The target is a divalent cation transporter.

Target sequence: MPTVYITAPSDVADEIARTLVEERLAACVNRVDCESTYRWDGAIHEDEEEILLAKTTEECYSALVEHVEALHPYDVPCIERFDETGVLDAFAAWREESVEPSDS

Starting nanobody, numbered sequentially along the chain: QVQLVESGGGLVQAGGSLRLSCAASGSVSSKNNMGWYRQAPGKQRELVATIKYNGIIYYADSVKGRFTISRDNAKNTVYLQMNSLKPEDTAVYYCRHIDIYFPRADIYWGQGTQVTVSS

Modelled complex:
């Protein structure tokens, strides 16, 4: 089962999280405030943003990424997939019931 | 510093059409995304459509095939052509503008324009 890791500015993070749950592409999305340090244009920058952890299924994964790409302000957004090696059975069942594959 | 001016709202009968406009002025980034949101009374604000500066478009399922988003980059204006309007489309429609200065994005909202679709 994939958890999808996304970073975004806070206002956009809210919109992405709401859209993914409303359209049943993720069962839930955790939002975590973070501070990022990165190199850009020859300098070191520090900014505040949010981490999104989207709990989805294999069947919804491609549609989830497509929606995030369309909503995200950046051309190359941070979207990373973590394949879970184990999930509590009841949580996995709830996740499956909470999402709707695009061609179901 | 961006100011947004929305126009084109009004009263229309079901099956009718309206065209919303939102002009952005001030220090507008060449990399900017624009979009439309709506909020009906007693409901949460919902995404309607967005268009990125690189041409990528998103539509909410409820409006696909009926609404068309477009932009005029020379005027920094986004449009929403709304066809086949239904009473459930009645809402205040808000323009949203995202100025992108990677790794930052500045977000601006319009004041809203009322759209009322009578049966």
């Amino acid at each position: 089962m994939p958890t999808v890791y996304i970073t975004a500015p806070s206002d956009v993070a809210d919109e992405i999280a709401r859209t993914l749950v409303e359209e049943r592409l993720a069962a839930c999305v955790n939002r975590v405030d973070c501070e990022s340090t990165y190199r850009w244009d020859g300098a070191i920058h520090e900014d505040e943003e949010e981490i999104l952890l989207a709990k989805t299924t294999e069947e919804c994964y491609s549609a989830l990424v497509e929606h995030v790409e369309a909503l995200h302000p950046y051309d190359v957004p941070c979207i990373e997939r973590f394949d879970e090696t184990g999930v509590l059975d009841a949580f996995a069942a709830w996740r499956e019931e909470s999402v709707e594959p695009s061609d179901s | 510093q961006v100011q947004l001016v929305e126009s084109g709202g009004g009263l229309v009968q079901a099956g009718g059409s309206l065209r919303l406009s939102c002009a952005a002025s001030g220090s507008v980034s060449s990399k900017n995304n624009m979009g439309w949101y709506r909020q009906a009374p007693g409901k949460q604000r919902e995404l309607v459509a967005t268009i990125k500066y690189n041409g990528i478009i998103y539509y909410a399922d409820s409006v696909k095939g009926r609404f068309t988003i477009s932009r005029d980059n020379a005027k920094n204006t986004v449009y929403l052509q709304m066809n086949s309007l239904k009473p459930e489309d009645t809402a205040v429609y808000y323009c949203r503008h995202i100025d992108i200065y990677f790794p930052r994005a500045d977000i601006y909202w319009g004041q809203g324009t009322q759209v009322t679709v009578s049966s």

All structures and outcomes here are computed from models of the binding interface, not measured.

## Mutant 1: positions 58, 98 and 107

What happens when the binder takes Tyr58 to Glu, Ile98 to Val and Ile107 to Leu together?

Prediction: The combination is expected to be deleterious, so the starting sequence remains the working design. Neither version can be placed reliably on the target, which leaves no contacts to explain the difference.

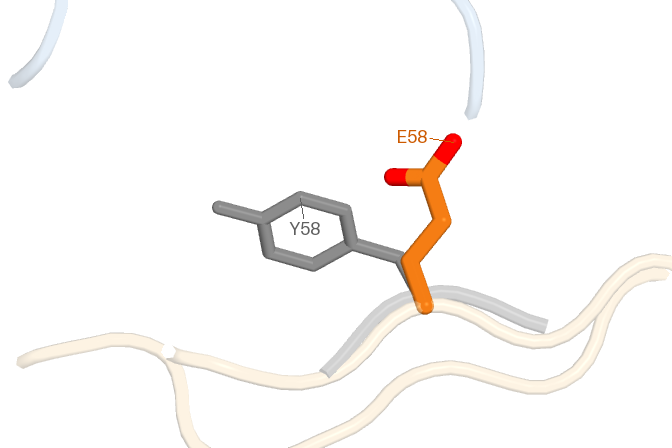
Tyr58 to Glu, with the old binder laid onto the new pose, shows the old side chain in gray and the new in orange, while target residues, blue in close-ups, are too distant to draw. Dashes in these pictures mark polar contacts in a single prediction; the description keeps to bonds found in a majority of the models.

## Mutant 2: position 105

What does Ala105 to Ile do in the binder's CDR3 loop?

Prediction: It is predicted to be highly beneficial, and this mutant becomes the working design. The binder previously had no well-defined position on the target, and now Ile105 rests against target Pro9 and Pro73. Proline rings offer nonpolar surface, which a branched hydrocarbon can probably cover far better than alanine's methyl group.

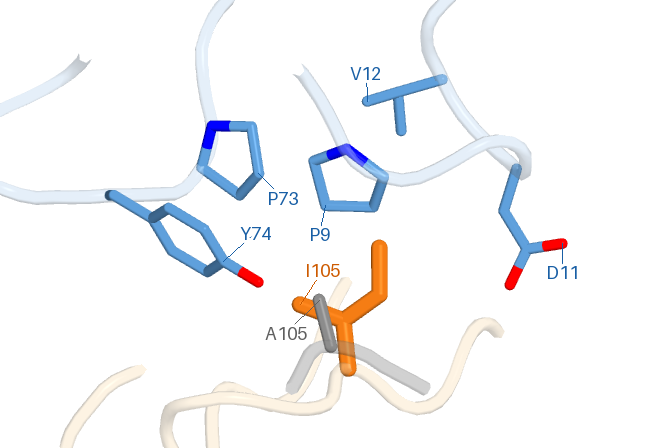
Ala105 to Ile is shown with target Pro9, Asp11, Val12, Pro73 and Tyr74.

## Mutant 3: position 58

How does Tyr58 to Phe, in the binder's CDR2, affect the complex?

Prediction: The substitution is computed to be neutral and is not kept. Tyrosine lies against target Thr19, His67 and Leu71 and hydrogen-bonds to target Glu23. Phenylalanine loses that bond but preserves the packing on these helical residues, suggesting that the ring matters more than the hydroxyl.

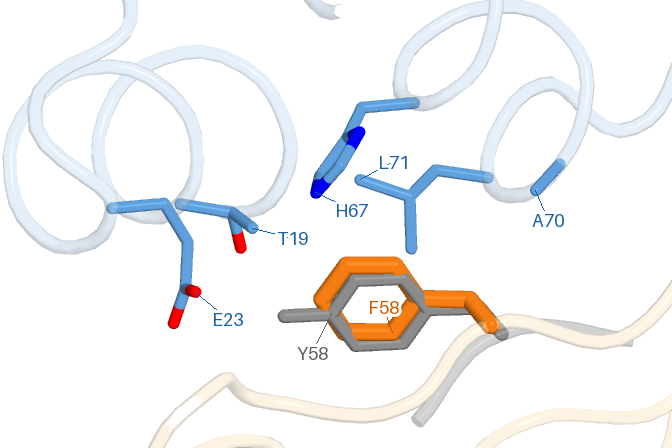
Tyr58 to Phe appears beside target Thr19, Glu23, His67, Ala70 and Leu71.

## Mutant 4: position 100

What follows from Ile100 to Phe in the binder's CDR3?

Prediction: The change should be harmless but no help, and Ile100 stays. Phenylalanine keeps isoleucine's contact with target Pro73 and adds Tyr74, while binder Lys31 and Asn33 gain contacts with target Asp75 and Ala70, respectively. However, binder Phe102 and Pro103 lose their interactions with target Tyr74, and binder Lys52 stops packing against Ala70. The gains and losses plausibly cancel.

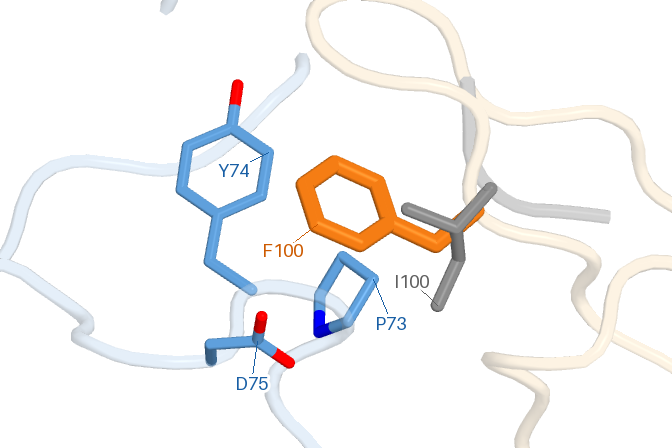
Ile100 to Phe is drawn with target Pro73, Tyr74 and Asp75.

## Mutant 5: position 58

How does the binder fare with Tyr58 to Val?

Prediction: Valine is predicted to destabilize the complex and is set aside. It touches target His67 and Ala70 but gives up tyrosine's contacts with Thr19, Leu71 and Glu23. Binder Leu47 also shifts from target Glu15 to Leu71. Since phenylalanine does without the Glu23 hydrogen bond at no evident cost, the missing ring is the likelier cause.

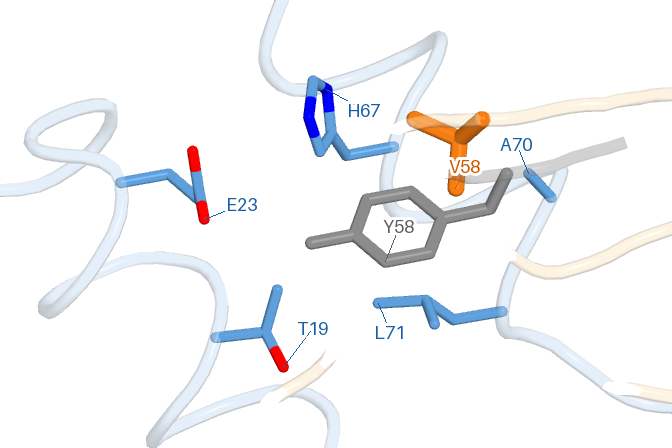
Tyr58 to Val is shown among target Thr19, Glu23, His67, Ala70 and Leu71.

## Mutant 6: position 59

What is the effect of Tyr59 to Glu in the binder's CDR2?

Prediction: The modelled effect is beneficial, and Glu59 joins the working design. Neither residue makes a persistent contact with the target, and elsewhere binder Tyr37 loses its packing against target Glu15. The contacts do not explain this gain.

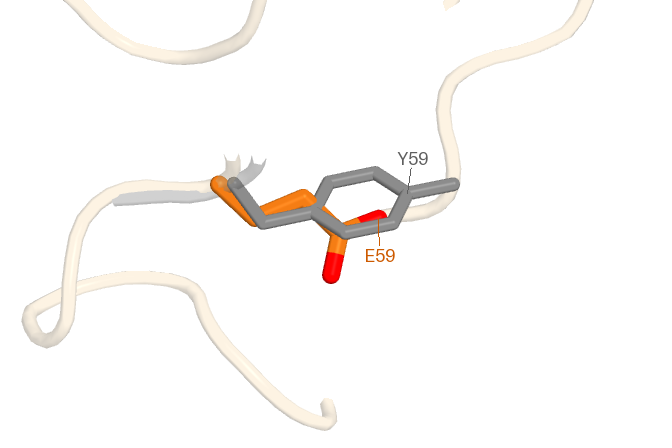
Tyr59 to Glu is shown with no target residue near enough to draw.

## Mutant 7: positions 52, 98 and 103

What if the binder combines Lys52 to Asn in CDR2 with Ile98 to Leu and Pro103 to Val in CDR3?

Prediction: This mutant is expected to be severely deleterious and is dropped. In the working design, Lys52 hydrogen-bonds to the backbone of target Glu69 and His72 and lies against Ala70. Binder Ile98 grazes target Val12, and binder Pro103 meets target Tyr38 while its backbone bonds to Tyr74. The mutant has no reliable binding arrangement, and no single substitution can be blamed.

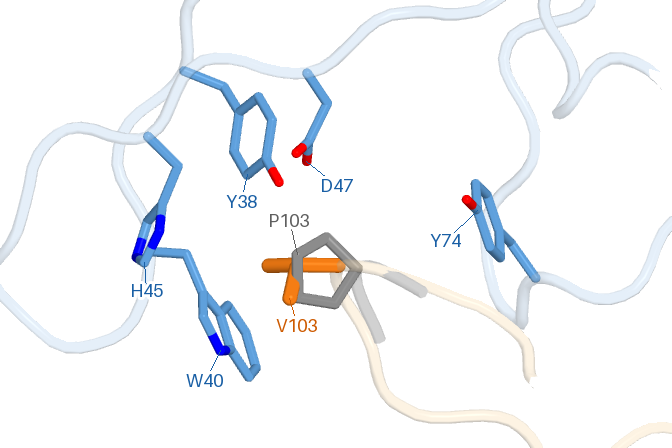
Pro103 to Val appears with target Tyr38, Trp40, His45, Asp47 and Tyr74.

## Mutant 8: position 105

What does Ile105 to Ala do, now that the binder carries Glu59?

Prediction: The reversal is predicted to destabilize the complex greatly, so Ile105 stays. Packing against target Pro9 and Pro73 gives way to a faint touch on Tyr74. This supports the inference that covering those prolines helps anchor CDR3.

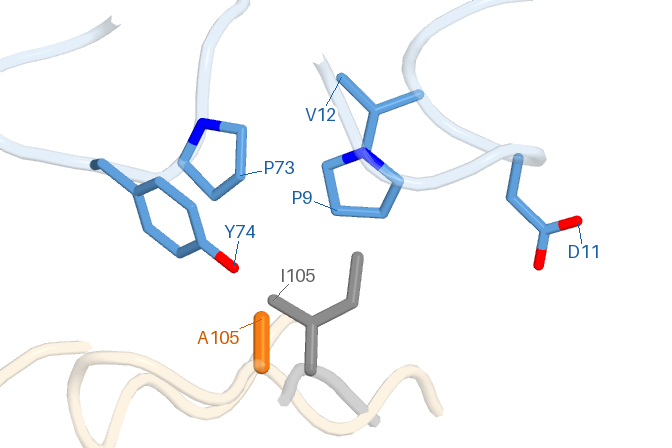
Ile105 to Ala is drawn beside target Pro9, Asp11, Val12, Pro73 and Tyr74.

## Mutant 9: position 102

How does the complex respond to Phe102 to Tyr in the binder's CDR3?

Prediction: A neutral result is expected, and Phe102 is retained. Either ring sits against target Tyr38, Trp40 and Tyr74. This aromatic cluster seems to suit both partners, with the added hydroxyl finding no hydrogen bond to the target.

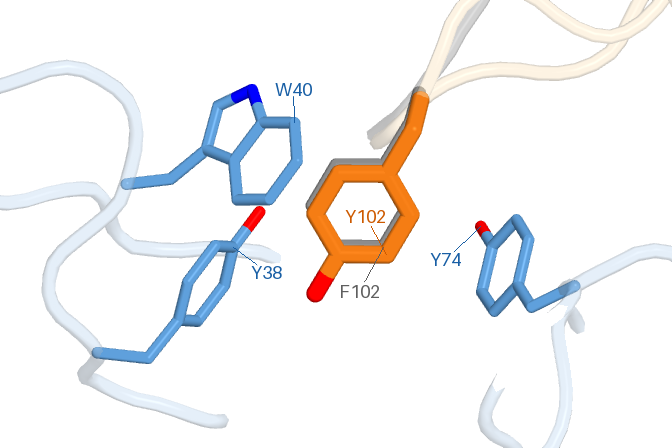
Phe102 to Tyr is shown with target Tyr38, Trp40 and Tyr74.

## Mutant 10: position 107

What comes of Ile107 to His in the binder's CDR3?

Prediction: Histidine is predicted to be harmful and is not carried forward. It replaces isoleucine's packing against target Asp11 with a hydrogen bond to the same residue, and binder Tyr37 regains its packing on target Glu15. Polar groups must shed water to pair up, so the new bond may not repay the lost nonpolar contact.

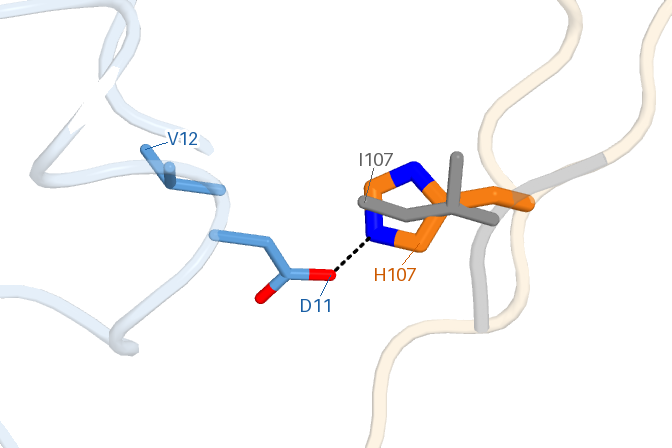
Ile107 to His appears next to target Asp11 and Val12.

## Mutant 11: positions 58, 100 and 104

What do Tyr58 to Phe, Ile100 to Val and Arg104 to Tyr do together in the binder?

Prediction: Together they are predicted to stabilize the complex, and all three enter the working design. Phe58 keeps the contacts with target Thr19, His67 and Leu71, and packs against Glu23 where tyrosine made a hydrogen bond. Val100 meets target Pro73 as isoleucine does. Arg104 only brushes target Tyr74, and Tyr104 has no lasting contact. Phe58 alone is neutral in an earlier background, but the other two are not isolated, so the source of the gain is unresolved.

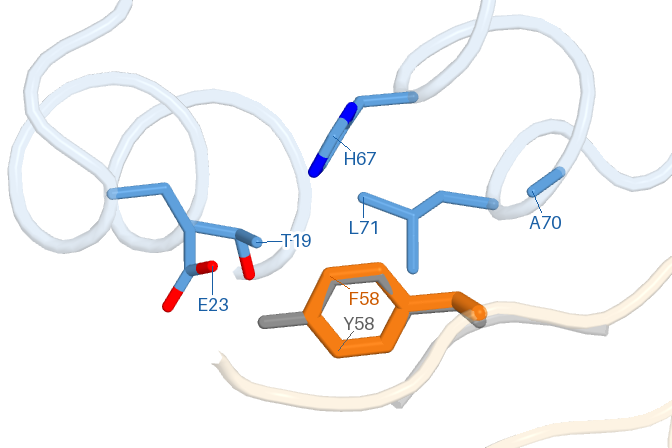
Tyr58 to Phe is drawn with target Thr19, Glu23, His67, Ala70 and Leu71.

## Mutant 12: positions 33, 50 and 96

How does the binder fare with Asn33 to Ile in CDR1, Thr50 to Arg in CDR2 and Arg96 to Glu in CDR3?

Prediction: The set is computed to be deleterious, leaving the working design as it is. Asn33 and Thr50 only skim target Ala70 and Leu71, whereas Ile33 reaches target Pro73 and Arg50 bonds to the backbone of Leu71. Glu96, however, loses arginine's salt bridge to target Glu15. That loss may outweigh the new contacts, though this mutant cannot separate the effects.

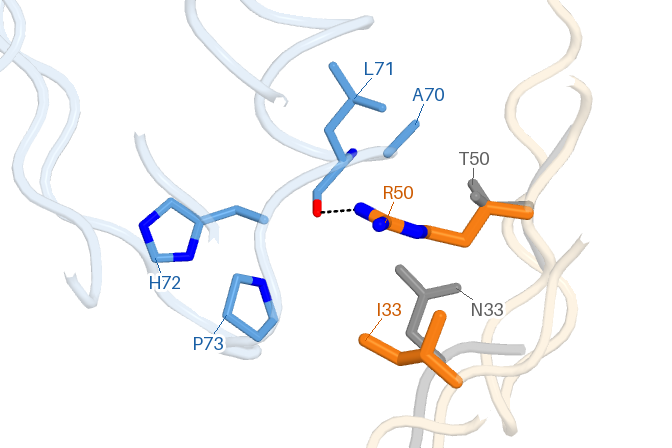
Thr50 to Arg and Asn33 to Ile are shown with target Ala70, Leu71, His72 and Pro73.

## Mutant 13: position 98

What happens with Ile98 to Val alone in the binder's CDR3?

Prediction: The substitution is expected to be harmful, and Ile98 remains. Isoleucine lightly touches target Val12 and Pro73, while valine, one carbon smaller, holds no steady contact. Even marginal contact may help fill the space beside these nonpolar residues.

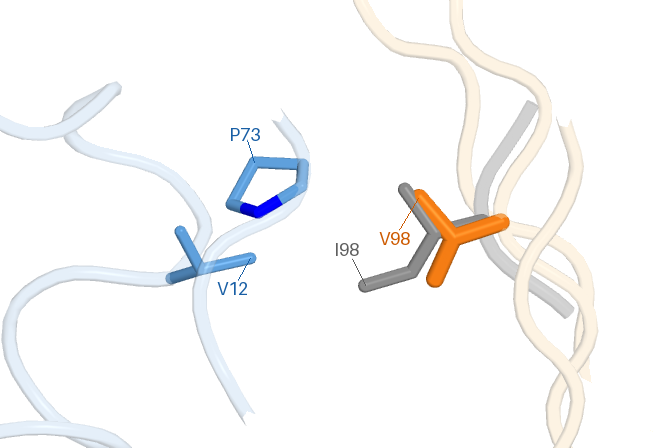
Ile98 to Val appears with target Val12 and Pro73.

## Mutant 14: position 96

What is the effect of Arg96 to Tyr in the binder?

Prediction: Tyrosine is predicted to destabilize the complex and is not adopted. The salt bridge to target Glu15 disappears, and the ring finds no partner in its place. Both mutants that remove this arginine fare worse, which points to a useful pairing of opposite charges.

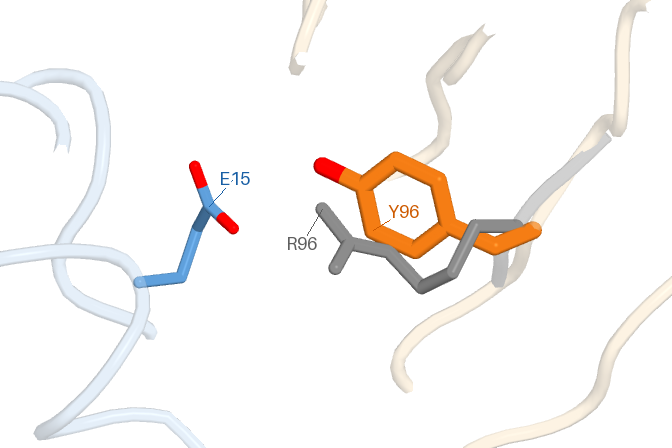
Arg96 to Tyr is shown beside target Glu15.

## Mutant 15: position 33

What does Asn33 to Thr do in the binder's CDR1?

Prediction: It should be harmless, with no advantage, so Asn33 stays. Threonine gives up asparagine's glancing contacts with target Ala70 and Leu71, which apparently contribute little.

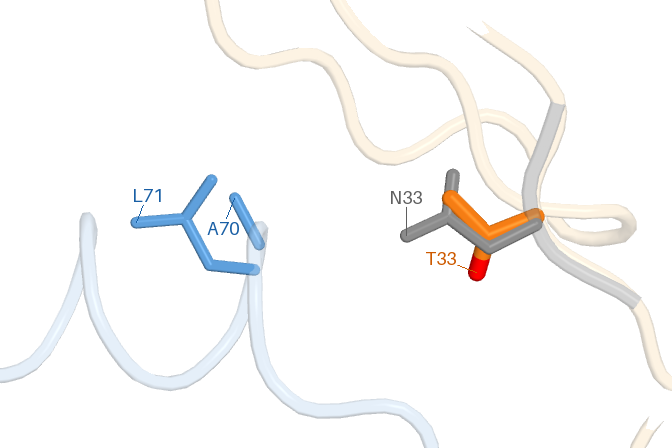
Asn33 to Thr is drawn with target Ala70 and Leu71.

## Mutant 16: position 57

How does Ile57 to Val, in the binder's CDR2, affect the complex?

Prediction: The computed effect is neutral, and the working design keeps Ile57. Both side chains just reach target Ala70. Unlike the same shortening at position 98, this one removes no contact, which may be why it is tolerated.

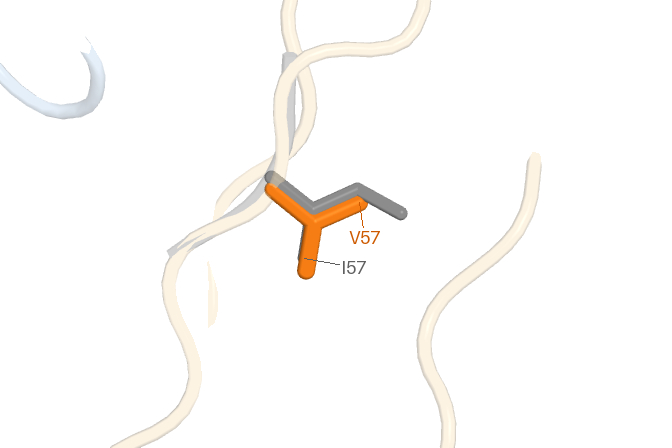
Ile57 to Val is shown without target residues, none being close enough to draw.

## Mutant 17: position 103

What follows from Pro103 to Leu in the binder's CDR3?

Prediction: Leucine is predicted to be very harmful, so Pro103 is kept. The new side chain lies against target Tyr38 and His45, but the backbone hydrogen bond to target Tyr74 is lost, as is binder Phe102's packing on that tyrosine. Proline restricts the backbone and probably holds the loop in a shape that serves both interactions. The earlier mutant containing Val103 fits this reading without proving it.

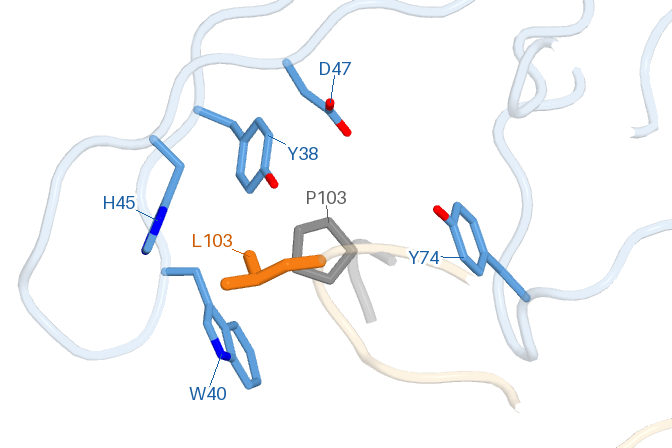
Pro103 to Leu appears among target Tyr38, Trp40, His45, Asp47 and Tyr74.

## Mutant 18: positions 56, 59 and 100

What if the binder takes Ile56 to Leu, Glu59 to Tyr and Val100 to Leu at once?

Prediction: The combination is expected to be neutral and is not kept. Leu56 adds target Glu69 to the existing Ala70 contact, either residue at 59 grazes target Glu23, and Leu100 trades target Pro73 for Tyr74. Binder Asn33 and Lys52 gain bonds to the backbone of target Ala70 and Tyr74, respectively, and binder Pro103 reaches target Asp47. Undoing the helpful Glu59 substitution might offset these additions, but the effects are not separated.

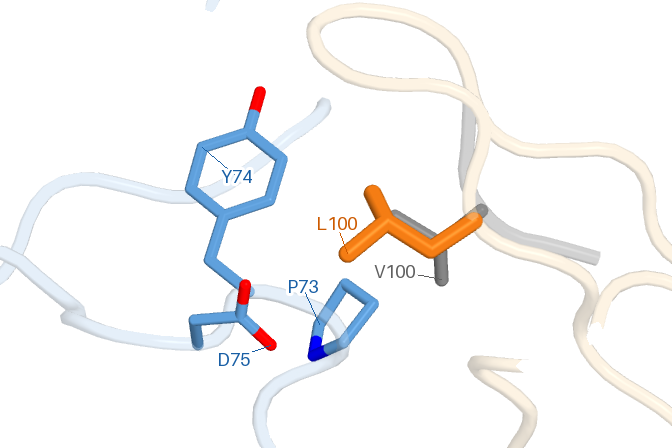
Val100 to Leu is shown with target Pro73, Tyr74 and Asp75.

## Mutant 19: position 33

What comes of Asn33 to Gln in the binder?

Prediction: Modelled stability is essentially unchanged, and Asn33 remains. The longer glutamine turns light touches on target Ala70 and Leu71 into hydrogen bonds to their backbone, and binder Lys52 gains one to the backbone of target Tyr74. The cost of dehydrating and ordering a flexible side chain may cancel the benefit.

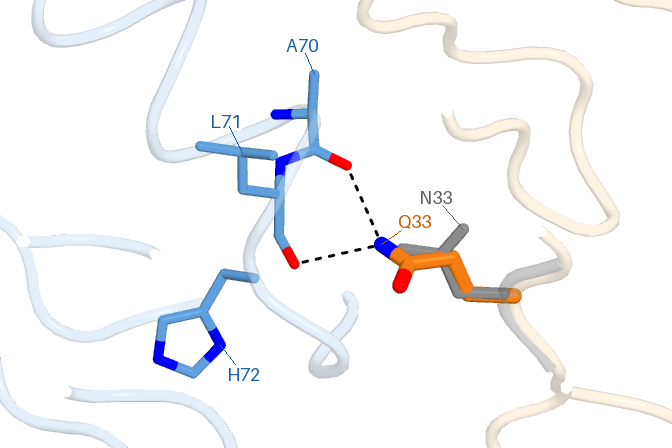
Asn33 to Gln is drawn beside target Ala70, Leu71 and His72.

## What does this target want from a binder?

The best design overall is mutant 11, which is predicted to form a far more favorable complex than the starting nanobody. It carries Tyr58 to Phe, Tyr59 to Glu, Ile100 to Val, Arg104 to Tyr and Ala105 to Ile.

Final sequence: QVQLVESGGGLVQAGGSLRLSCAASGSVSSKNNMGWYRQAPGKQRELVATIKYNGIIFEADSVKGRFTISRDNAKNTVYLQMNSLKPEDTAVYYCRHIDVYFPYIDIYWGQGTQVTVSS

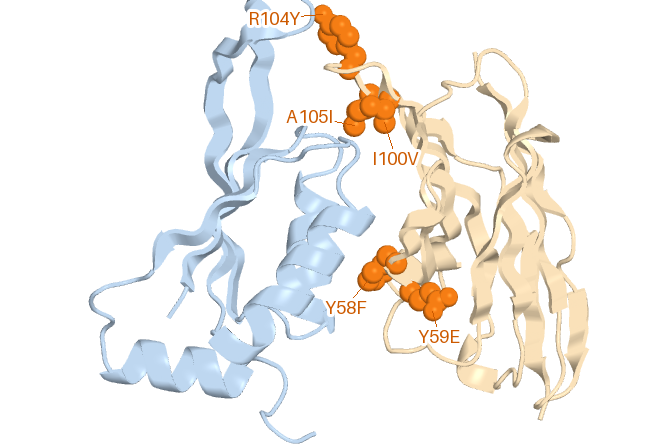
The whole final complex shows the target in pale blue and the binder in pale orange, with side chains that differ from the start as orange spheres.

The predictions favor a CDR3 that fits nonpolar side chains against the target's prolines and aromatic rings. The strongest evidence is for binder Ile105, which covers target Pro9 and Pro73, and binder Pro103, whose backbone bonds to target Tyr74. Either Phe or Tyr at binder position 102 suits target Tyr38, Trp40 and Tyr74. Isoleucine is favored over valine at 98 and over histidine at 107.

Against the target's helices, the predictions favor an aromatic ring at binder position 58, spanning target Thr19, His67 and Leu71, and arginine at 96, paired with target Glu15. Glutamate is preferred to tyrosine at 59, for unclear reasons. Binder Lys52 bonds to the target backbone, binder Lys31 and Tyr53 engage target Asp75, and framework Tyr37 and Leu47 meet target Glu15, though none of these is tested alone.

Binder positions 33, 57 and 100 tolerate some variation. The models argue against shrinking 58, 98 or 105, replacing Pro103, or removing the positive charge at 96. They also give little reason to pursue extra hydrogen bonds for their own sake, especially at the expense of existing packing.